Side-chain substitutions in a minibinder against Aste57867_3145

The target is the Aste57867_3145 protein of Aphanomyces stellatus: MTAREKSKEDVEKPPITRKRWAELNKVLDVQKKMMKLDGMPSSIAYSDLSWTMVEPIFEEYTIPYRPPKKDIDLNEMDGLYSCLLRFTKTFGRIFSGKEAKRLFFIAPILAYVSYLFGGNVQVLVEENVVGEKVHTNGRFEFVLRRGLKRICIVEAKKDDMDQGLAQNLVGCEALADVEQLDVVYGIVTNYTQWIFFKSEKDWIHQHNTTIQLDQDDLPAQESLRNIAEIIYGILSDDNESNNE

The starting binder has 65 residues: MEDEDDELRRAAFEFLRELSEELEERAERGGGDFDFDAFLEEFTDAAEYWLERYDEEEEEERRRR

Predicted structure:
């Protein structure tokens, strides 16, 4: 509500909205009421979502796609591979079965891709995303920012990939809302399974793939490269506009 | 009420946040000659050191009952 400065470039653009937000908010508001949160904040936490709650809303819009990939020379990934090898040994000895170990495997992959952008892509850790028009809030393990806009939500899960889908897809709606972006991206992963989303007004594009592990839990180098190339490709995508 | 996995999770976020912030700082400062492999090796060393100390301290606390 600042005082208006006169400029042709300051003509206000229409707010970004998506048709599915009305139906989504109806479900979110019902869930909030069922949890008896009267007098609480106006939104519900991502962690309180379930896939069965939101699946009917998103299923209608979801179609398969082949995400863009950007080539990475395999021998440029030796450092990343070495890091994952060392963590495999450490966590196998000390912390076998802990959900948090997935974070130590996922984050170096994201950091490597961020490095490829020379700092133009930043990994935000435990980043709060509070919807304004989308009635939800909470923190995500990783959010990827390109330039000045947060463009990708990464959900790290151990076993409950369906809850990860719910949190990630609703999070993508909240991110489009607060960043005012036509296109945002989502990633749901437990390190070996990877689900990639491209979320836009009319469609949610989905691609599933994996990192293959050998019997010593070491990743196959080609499958690791494939994941990195997909992340590199989607973050190189020019579908959103930053006119500011 | 807080279990071992929750504490390990919080430590992971703190270490990984430091990784992200250092990566951004080094990229802004120098750009093209940044040695990512050496950087990642330093991160891996620090994380392993912390994880081994944390595990030893948790085991010692449980044995002091």
């Amino acid at each position: 509500m600042t005082a208006r400065e006169k400029s042709k470039e300051d003509v206000e653009k229409p707010p970004i909205t998506r048709k599915r937000w009305a139906e989504l908010n109806k479900v979110l508001d019902v869930q909030k009421k069922m949890m008896k949160l009267d007098g609480m904040p106006s939104s519900i936490a991502y962690s309180d979502l379930s896939w069965t709650m939101v699946e009917p809303i998103f299923e209608e819009y979801t179609i398969p796609y082949r995400p863009p990939k950007k080539d990475i020379d395999l021998n440029e990934m030796d450092g990343l591979y070495s890091c994952l090898l060392r963590f495999t040994k450490t966590f196998g000895r000390i912390f076998s079965g802990k959900e948090a170990k997935r974070l130590f495997f996922i984050a170096p992959i994201l950091a490597y891709v961020s490095y490829l952008f020379g700092g133009n892509v930043q990994v935000l850790v435990e980043e709060n995303v509070v919807g304004e028009k989308v009635h939800t809030n909470g923190r995500f393990e990783f959010v990827l920012r390109r330039g000045l806009k947060r463009i990708c939500i990464v959900e790290a899960k151990k076993d409950d990939m369906d809850q990860g889908l719910a949190q990630n897809l609703v999070g993508c709606e909240a991110l489009a809302d607060v960043e005012q972006l036509d296109v945002v991206y989502g990633i749901v992963t437990n390190y070996t399974q990877w689900i990639f989303f491209k979320s836009e007004k009319d469609w949610i594009h989905q691609h599933n793939t994996t990192i293959q592990l050998d019997q010593d839990d070491l990743p196959a180098q080609e499958s690791l490269r494939n994941i990195a190339e997909i992340i590199y490709g989607i973050l190189s995508d020019d579908n959103e506009s930053n006119n500011e | 009420m807080e279990d071992e996995d929750d504490e390990l999770r919080r430590a992971a976020f703190e270490f990984l946040r430091e990784l992200s912030e250092e990566l951004e700082e080094r990229a802004e400062r120098g750009g093209g000659d940044f040695d990512f492999d050496a950087f990642l090796e330093e991160f891996t060393d620090a994380a392993e050191y912390w994880l081994e100390r944390y595990d030893e301290e948790e085991e010692e606390e449980r044995r002091r009952r």

The site on the target is a largely hydrophobic surface that includes Phe87, Leu103, Phe104, Ala111 and Tyr115, bordered by the charged Arg86, Lys98, Glu99, Glu126 and Glu141. The binder lays two helices across it. All target residues named here are numbered 79 or higher, so lower numbers belong to the binder. Both structures and outcomes are computed predictions, and real binding may differ. Each mutant is made from, and compared with, the best sequence so far, called the working design.

The first mutant is E24L/A27K/E48R. Binder Glu24 hydrogen-bonds to target Gln122 and pairs with Arg145, Ala27 grazes Gly118 and Gly119, and Glu48 lies against Phe87 while bonding to Arg86 and Thr90. The change is predicted to impair binding severely. No reliable placement of the binder emerges. One plausible cause is that Arg48 replaces a salt bridge to Arg86 with repulsion between like charges.

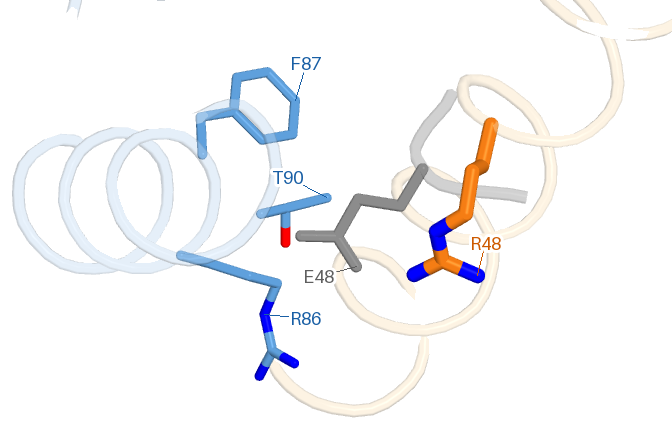
E48R, with the old side chain gray, the new one orange, and target Arg86, Phe87 and Thr90 blue. Dashes in these pictures mark polar contacts in a single prediction; only those that persist from model to model count as bonds in the text.

F34M/F36L replaces two binder rings: Phe34, in the loop, rests on target Tyr115, and Phe36, in helix 2, touches Ala111, Tyr112 and Tyr115. Predicted binding is greatly reduced. Both new residues still reach Tyr115, and a few contacts form elsewhere, but Leu36 loses Ala111. Flat rings may fit this aromatic patch better, although the contacts hardly explain so large a loss.

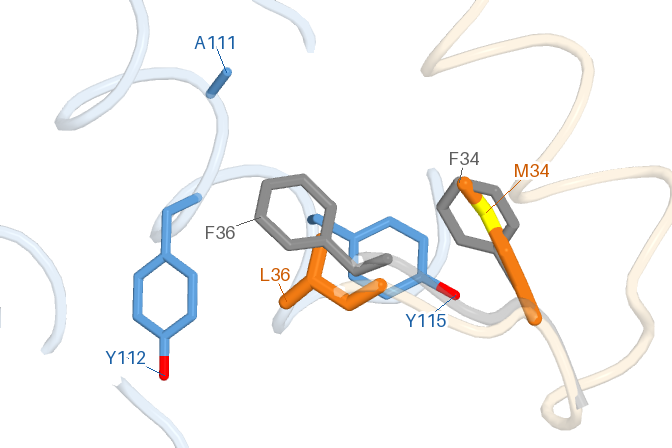
F34M and F36L beside target Ala111, Tyr112 and Tyr115.

In E24N/T44V, the binder gives up Glu24, the partner of target Gln122 and Arg145, and Thr44, which sits against Arg86 and Phe87. The pair is predicted to be tolerated, without a gain, and is not kept. Asn24 hydrogen-bonds to the Val123 backbone, and Val44, similar in shape to threonine, adds Cys83. Neither the Arg145 salt bridge nor the threonine hydroxyl appears essential.

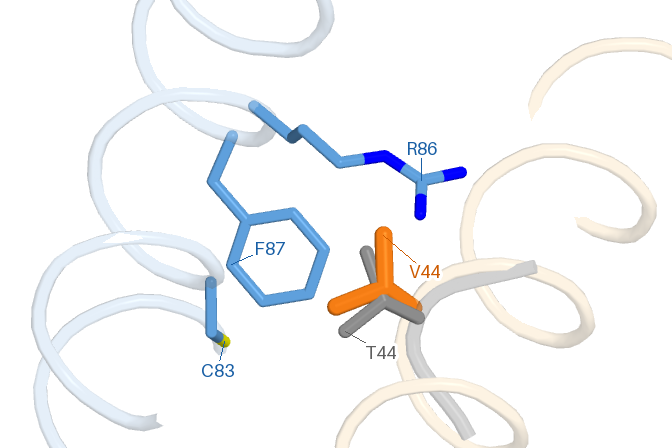
T44V with target Cys83, Arg86 and Phe87.

D5E/F13Y/D37A alters both helices. Binder Asp5 meets target Lys98 and the Glu99 backbone, Phe13 lies among Leu103, Val125, Glu126 and Glu141, and Asp37 just reaches Gly79. The result is a large predicted loss, with no dependable model of the complex. The added hydroxyl of Tyr13 may be hard to accommodate, but its effect cannot be separated from the others.

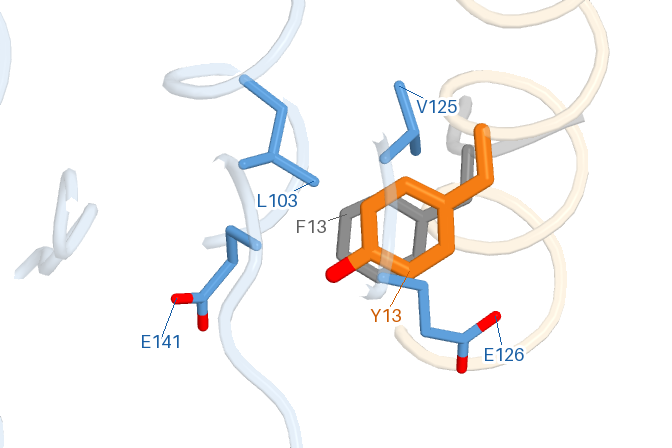
F13Y among target Leu103, Val125, Glu126 and Glu141.

D37N/L40Q changes two residues of helix 2: Asp37, at the fringe of the site near target Gly79, and Leu40, which leans on Cys83. This mutant is far inferior by the score, and its position on the target is uncertain. Glutamine probably puts a polar amide where a hydrophobic side chain is needed, since burying an amide is costly without hydrogen-bond partners.

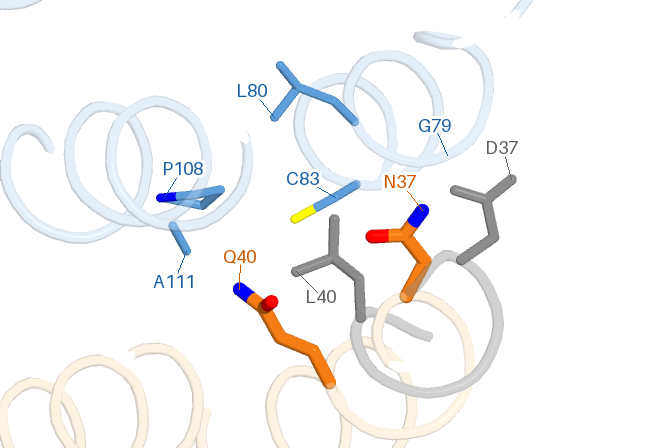
D37N/L40Q overlaid on the working design's pose, near target Gly79, Leu80 and Cys83.

A27N/F36L/E48Y replaces binder Ala27 near target Gly118 and Gly119, Phe36 on the Tyr112 and Tyr115 patch, and Glu48 opposite Arg86. It is predicted to be highly damaging. New contacts cannot be assigned with confidence, but removing both an aromatic contact and a salt bridge could loosen helix 2 at separate points.

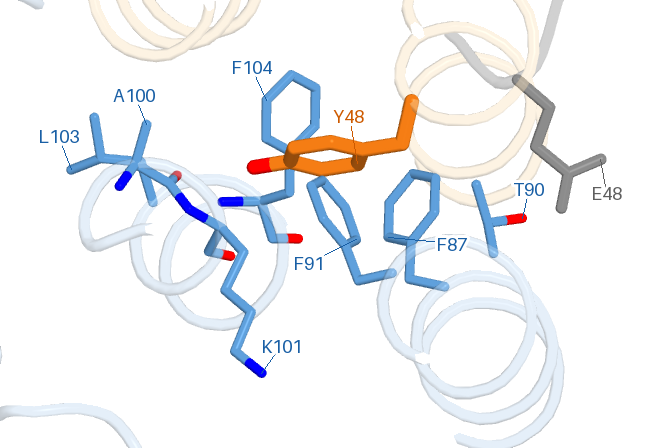
E48Y superimposed on the working design's pose, with target Phe87, Thr90, Phe91 and Phe104.

In R17N/F36W, the ring facing target Ala111, Tyr112 and Tyr115 changes along with binder Arg17, which pairs with Glu126 and hydrogen-bonds to the Val125 backbone. Predicted binding falls sharply, and no clear binding mode remains. Tryptophan may be too bulky for the space phenylalanine fills, while the shorter Asn17 may also contribute.

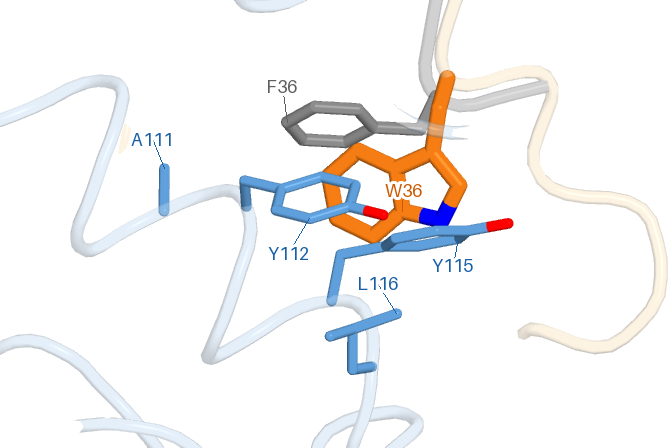
F36W laid over the working design's pose, beside target Ala111, Tyr112, Tyr115 and Leu116.

L8F/L23F exchanges two leucines of helix 1, Leu8 against target Lys98 and Ala100, and Leu23 against Ala111. The pair is predicted to improve binding. Phe8 keeps the old partners and adds Lys101 and Phe104, while Phe23 settles on Ser114 and Tyr115. The larger rings probably cover more surface, including the hydrocarbon stems of the lysines, though neither can be credited alone. Both enter the working design.

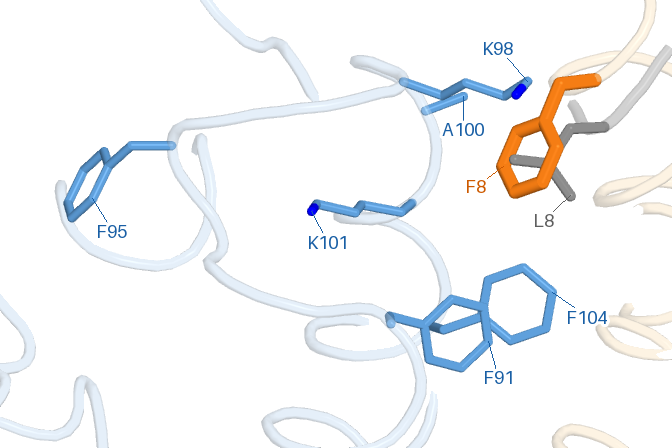
L8F with target Lys98, Ala100, Lys101 and Phe104.

M1K/F23Y/E48N involves binder Met1, which has no lasting target contact, the new Phe23 on Ser114 and Tyr115, and Glu48, bonded to Arg86 and Thr90. A large predicted loss follows, leaving the arrangement of the complex unresolved. Neutral, shorter Asn48 cannot reproduce the salt bridge, and the Tyr23 hydroxyl may carry a further cost.

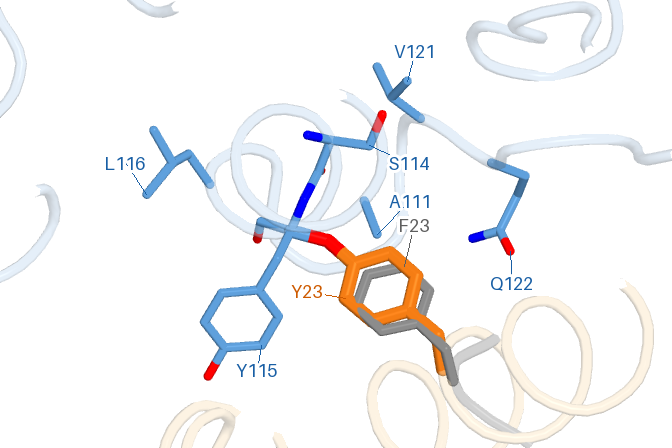
F23Y near target Ala111, Ser114, Tyr115 and Val121.

F34Y/A47D/E58D alters binder Phe34 on target Tyr115, Ala47 against Phe87 and Phe104, and Glu58, which pairs with Lys98 in the working design. The combination is predicted to impair binding greatly, and the binder cannot be placed reliably. Asp47 is the likeliest cause, because a carboxylate pressed against two phenyl rings would shed water without gaining a polar partner.

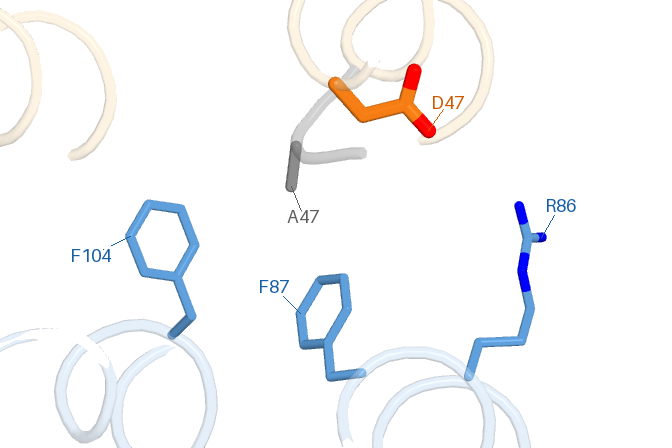
A47D overlaid on the working design's pose, with target Arg86, Phe87 and Phe104.

T44F/A47L/E58Q changes Ala47 and Glu58 again, together with binder Thr44, which touches target Arg86 and Phe87. By the score, it is much inferior. Phe44 and Leu47 retain their predecessors' contacts, but Glu48 loses its bonds to Arg86 and Thr90, and Gln58 lets go of Lys98. The added bulk may hold helix 2 away from its polar partners.

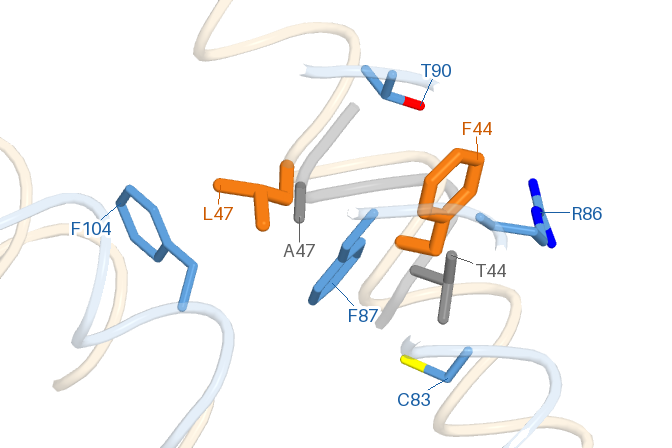
T44F and A47L facing target Cys83, Arg86, Phe87, Thr90 and Phe104.

In D5E/A27M/T44A, the outgoing binder residues are Asp5, now merely close to the like charge of target Glu99, Ala27, which skims Gly119, and Thr44 on Arg86 and Phe87. Predicted binding is improved. Glu5 lies against Lys98 and Glu99 and hydrogen-bonds to the backbone of Glu99 and Ala100. Met27 makes fuller contact with Gly119, and Ala44 keeps both neighbors. Elsewhere, Phe23 gains Ala111 while Phe8 loses Phe104. Longer reach at positions 5 and 27 may explain the gain, and all three substitutions are carried forward.

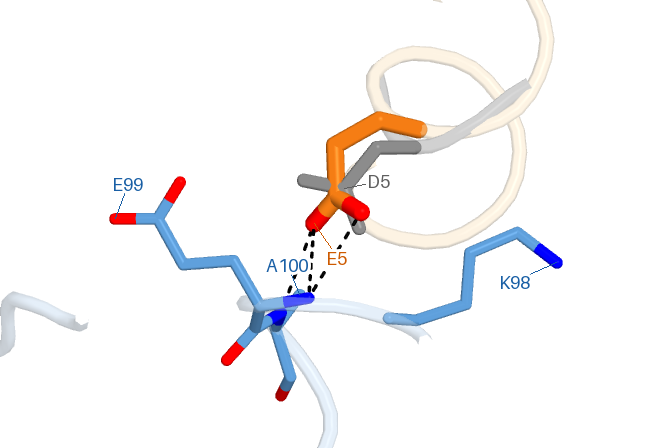
D5E beside target Lys98, Glu99 and Ala100.

R10K/E24H replaces binder Arg10, which makes no consistent contact, and Glu24, now simply resting on target Gln122. Predicted binding is essentially unchanged, so the working design stands. His24 keeps Gln122 and bonds to the Val123 backbone, as Asn24 did. That extra hydrogen bond apparently adds little, perhaps because it only replaces one to water.

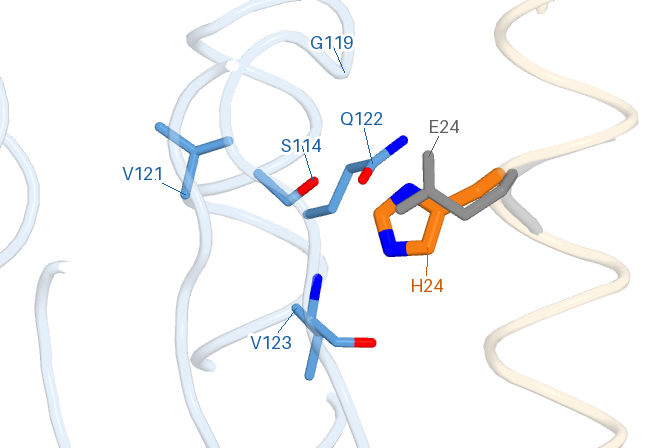
E24H with target Val121, Gln122 and Val123.

A11S/F13L/E22K changes two binder residues without regular target partners, Ala11 and Glu22, plus Phe13 on Leu103, Val125, Glu126 and Glu141. It is predicted to be tolerated but is not adopted. Leu13 keeps all those partners except Val125, and Arg17 trades its Glu126 salt bridge for a bond to the Val125 backbone. A smaller hydrophobic residue seems sufficient at position 13.

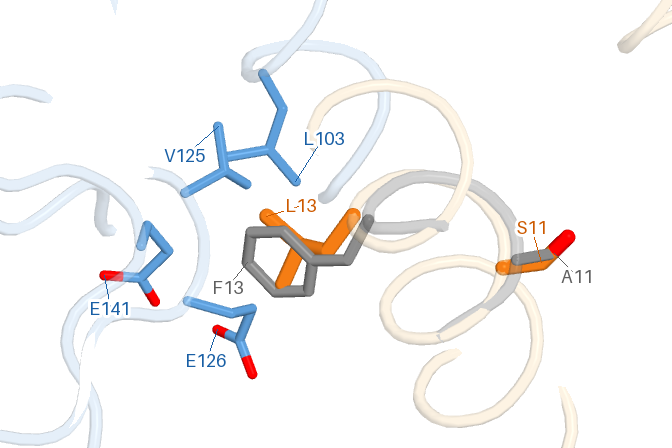
F13L and A11S with target Leu103, Val125, Glu126 and Glu141.

E24S/F43T shortens binder Glu24, next to target Gln122, and Phe43, which contacts Phe87 and Pro108. The mutant is about level with the working design, which is retained. Ser24 only brushes Gln122 and Thr43 only brushes Phe87. Helix 2 sheds other contacts, while Phe8 regains Phe104. Neither original side chain seems indispensable, and the contacts do not fully explain the tolerance.

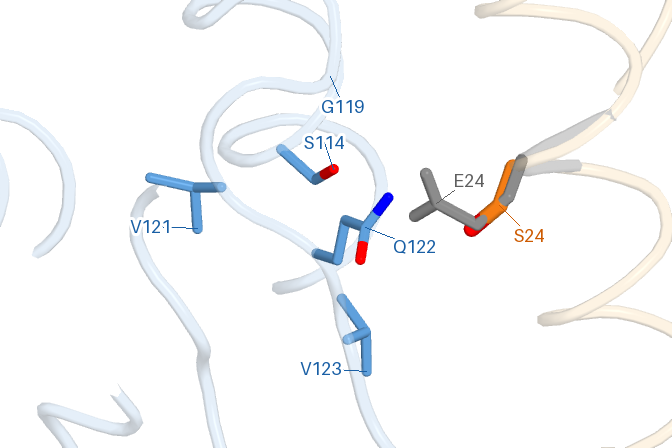
E24S near target Val121, Gln122 and Val123.

F13L/F15M/R17Q replaces three residues of helix 1: Phe13 in its niche by target Leu103, Phe15 on Phe104, and Arg17, which touches Val125 and pairs with Glu126. There is no appreciable predicted gain or loss, and nothing is carried forward. Leu13 behaves as before, Met15 holds Phe104, and Gln17 bonds to the Val125 backbone. Binder Arg9 takes over the Glu126 salt bridge, which may compensate for the missing arginine.

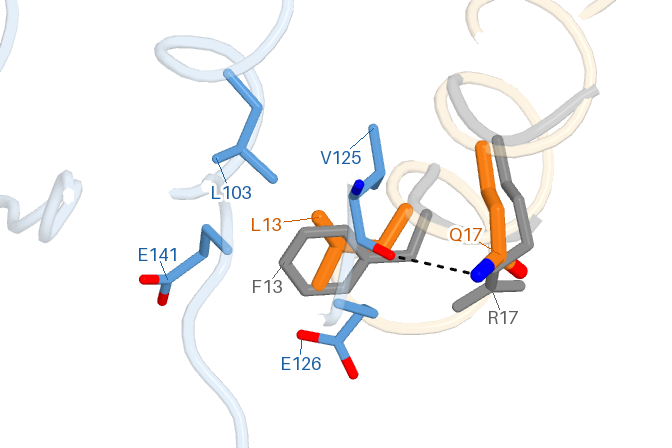
F13L and R17Q beside target Leu103, Val125, Glu126 and Glu141.

In M27Y/F43I, the binder gives up Met27 on target Gly119 and Phe43 on Phe87 and Pro108. This is predicted to be damaging. Tyr27 spreads over Tyr115, Gly118 and Gly119, but Phe23 loses Ala111, Ile43 scarcely reaches Phe87, and helix 2 packs less fully. Because similar helix 2 losses were tolerated with Thr43, suspicion falls on Tyr27, which may crowd Phe23.

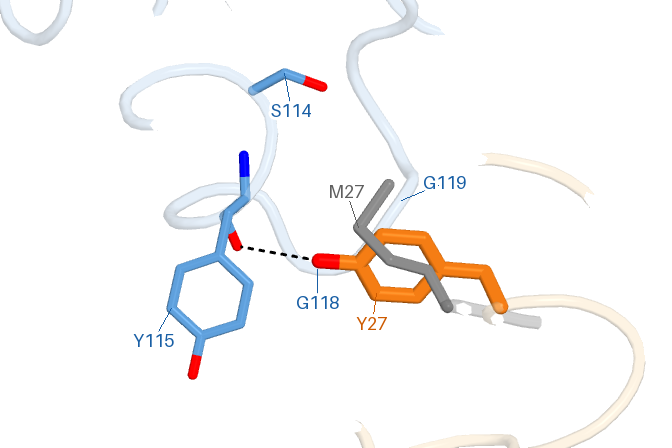
M27Y with target Ser114, Tyr115, Gly118 and Gly119.

E5D/A47V/E48L alters binder Glu5, bonded to the target backbone at Glu99 and Ala100, Ala47 on Phe87 and Phe104, and Glu48, paired with Arg86. Predicted binding is reduced. Asp5 retains only a glancing contact with Lys98. Val47 adds Phe91, and Leu48 lies against Arg86, Phe87 and Thr90, but this packing apparently fails to repay the lost hydrogen bonds and salt bridge.

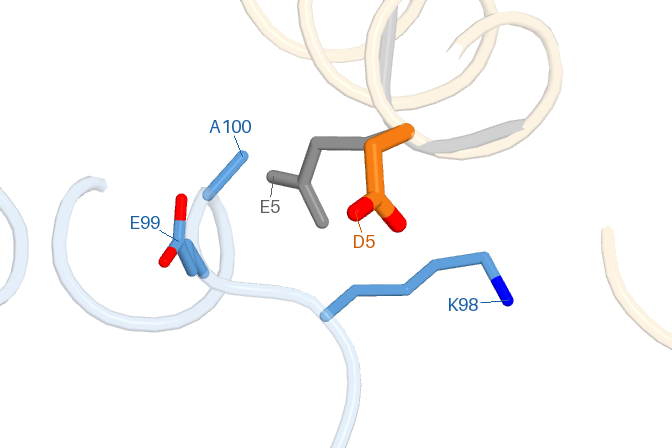
E5D next to target Lys98, Glu99 and Ala100.

The best design is therefore D5E/L8F/L23F/A27M/T44A, which is far superior to the start by the score and has a confidently predicted interface. Its sequence is: MEDEEDEFRRAAFEFLRELSEEFEERMERGGGDFDFDAFLEEFADAAEYWLERYDEEEEEERRRR

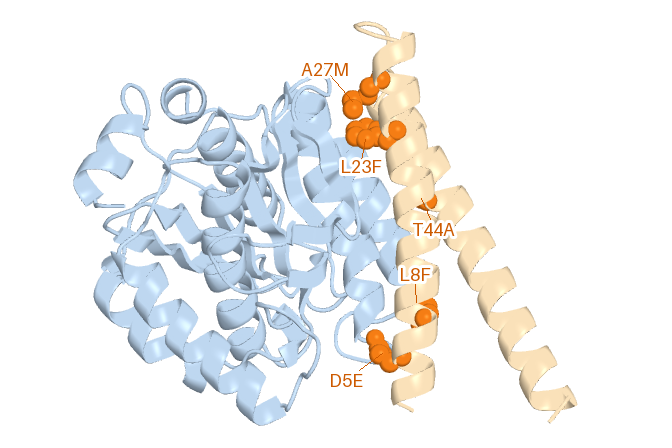
The final complex, with the target pale blue, the binder pale orange and the side chains that differ from the start as orange spheres.

Against this target, the predictions favor broad hydrophobic coverage with a few well-placed polar contacts, although every substitution was assessed alongside others. On binder helix 1, they favor Glu5 reaching the backbone of target Glu99 and Ala100, Phe8 against Lys98 and Lys101, Phe23 against Ala111 and Tyr115, and Met27 at Gly119. Phe34 and Phe36 complete the aromatic cluster around Tyr115. Further along helix 2, they favor hydrophobic Leu40 at Cys83, small residues at 44 and 47 over Phe87, and Glu48 paired with Arg86. Every mutant that replaces Phe36, Ala47 or Glu48 is a predicted loss.

There is more latitude at binder positions 24 and 43, and leucine serves at 13, methionine at 15 and glutamine at 17. The predictions argue against polar side chains at 40 and 47, added bulk at 44 and 47, and tyrosine in place of phenylalanine at 13, 23 or 34. They also disfavor extra packing obtained at the expense of the Arg86 salt bridge.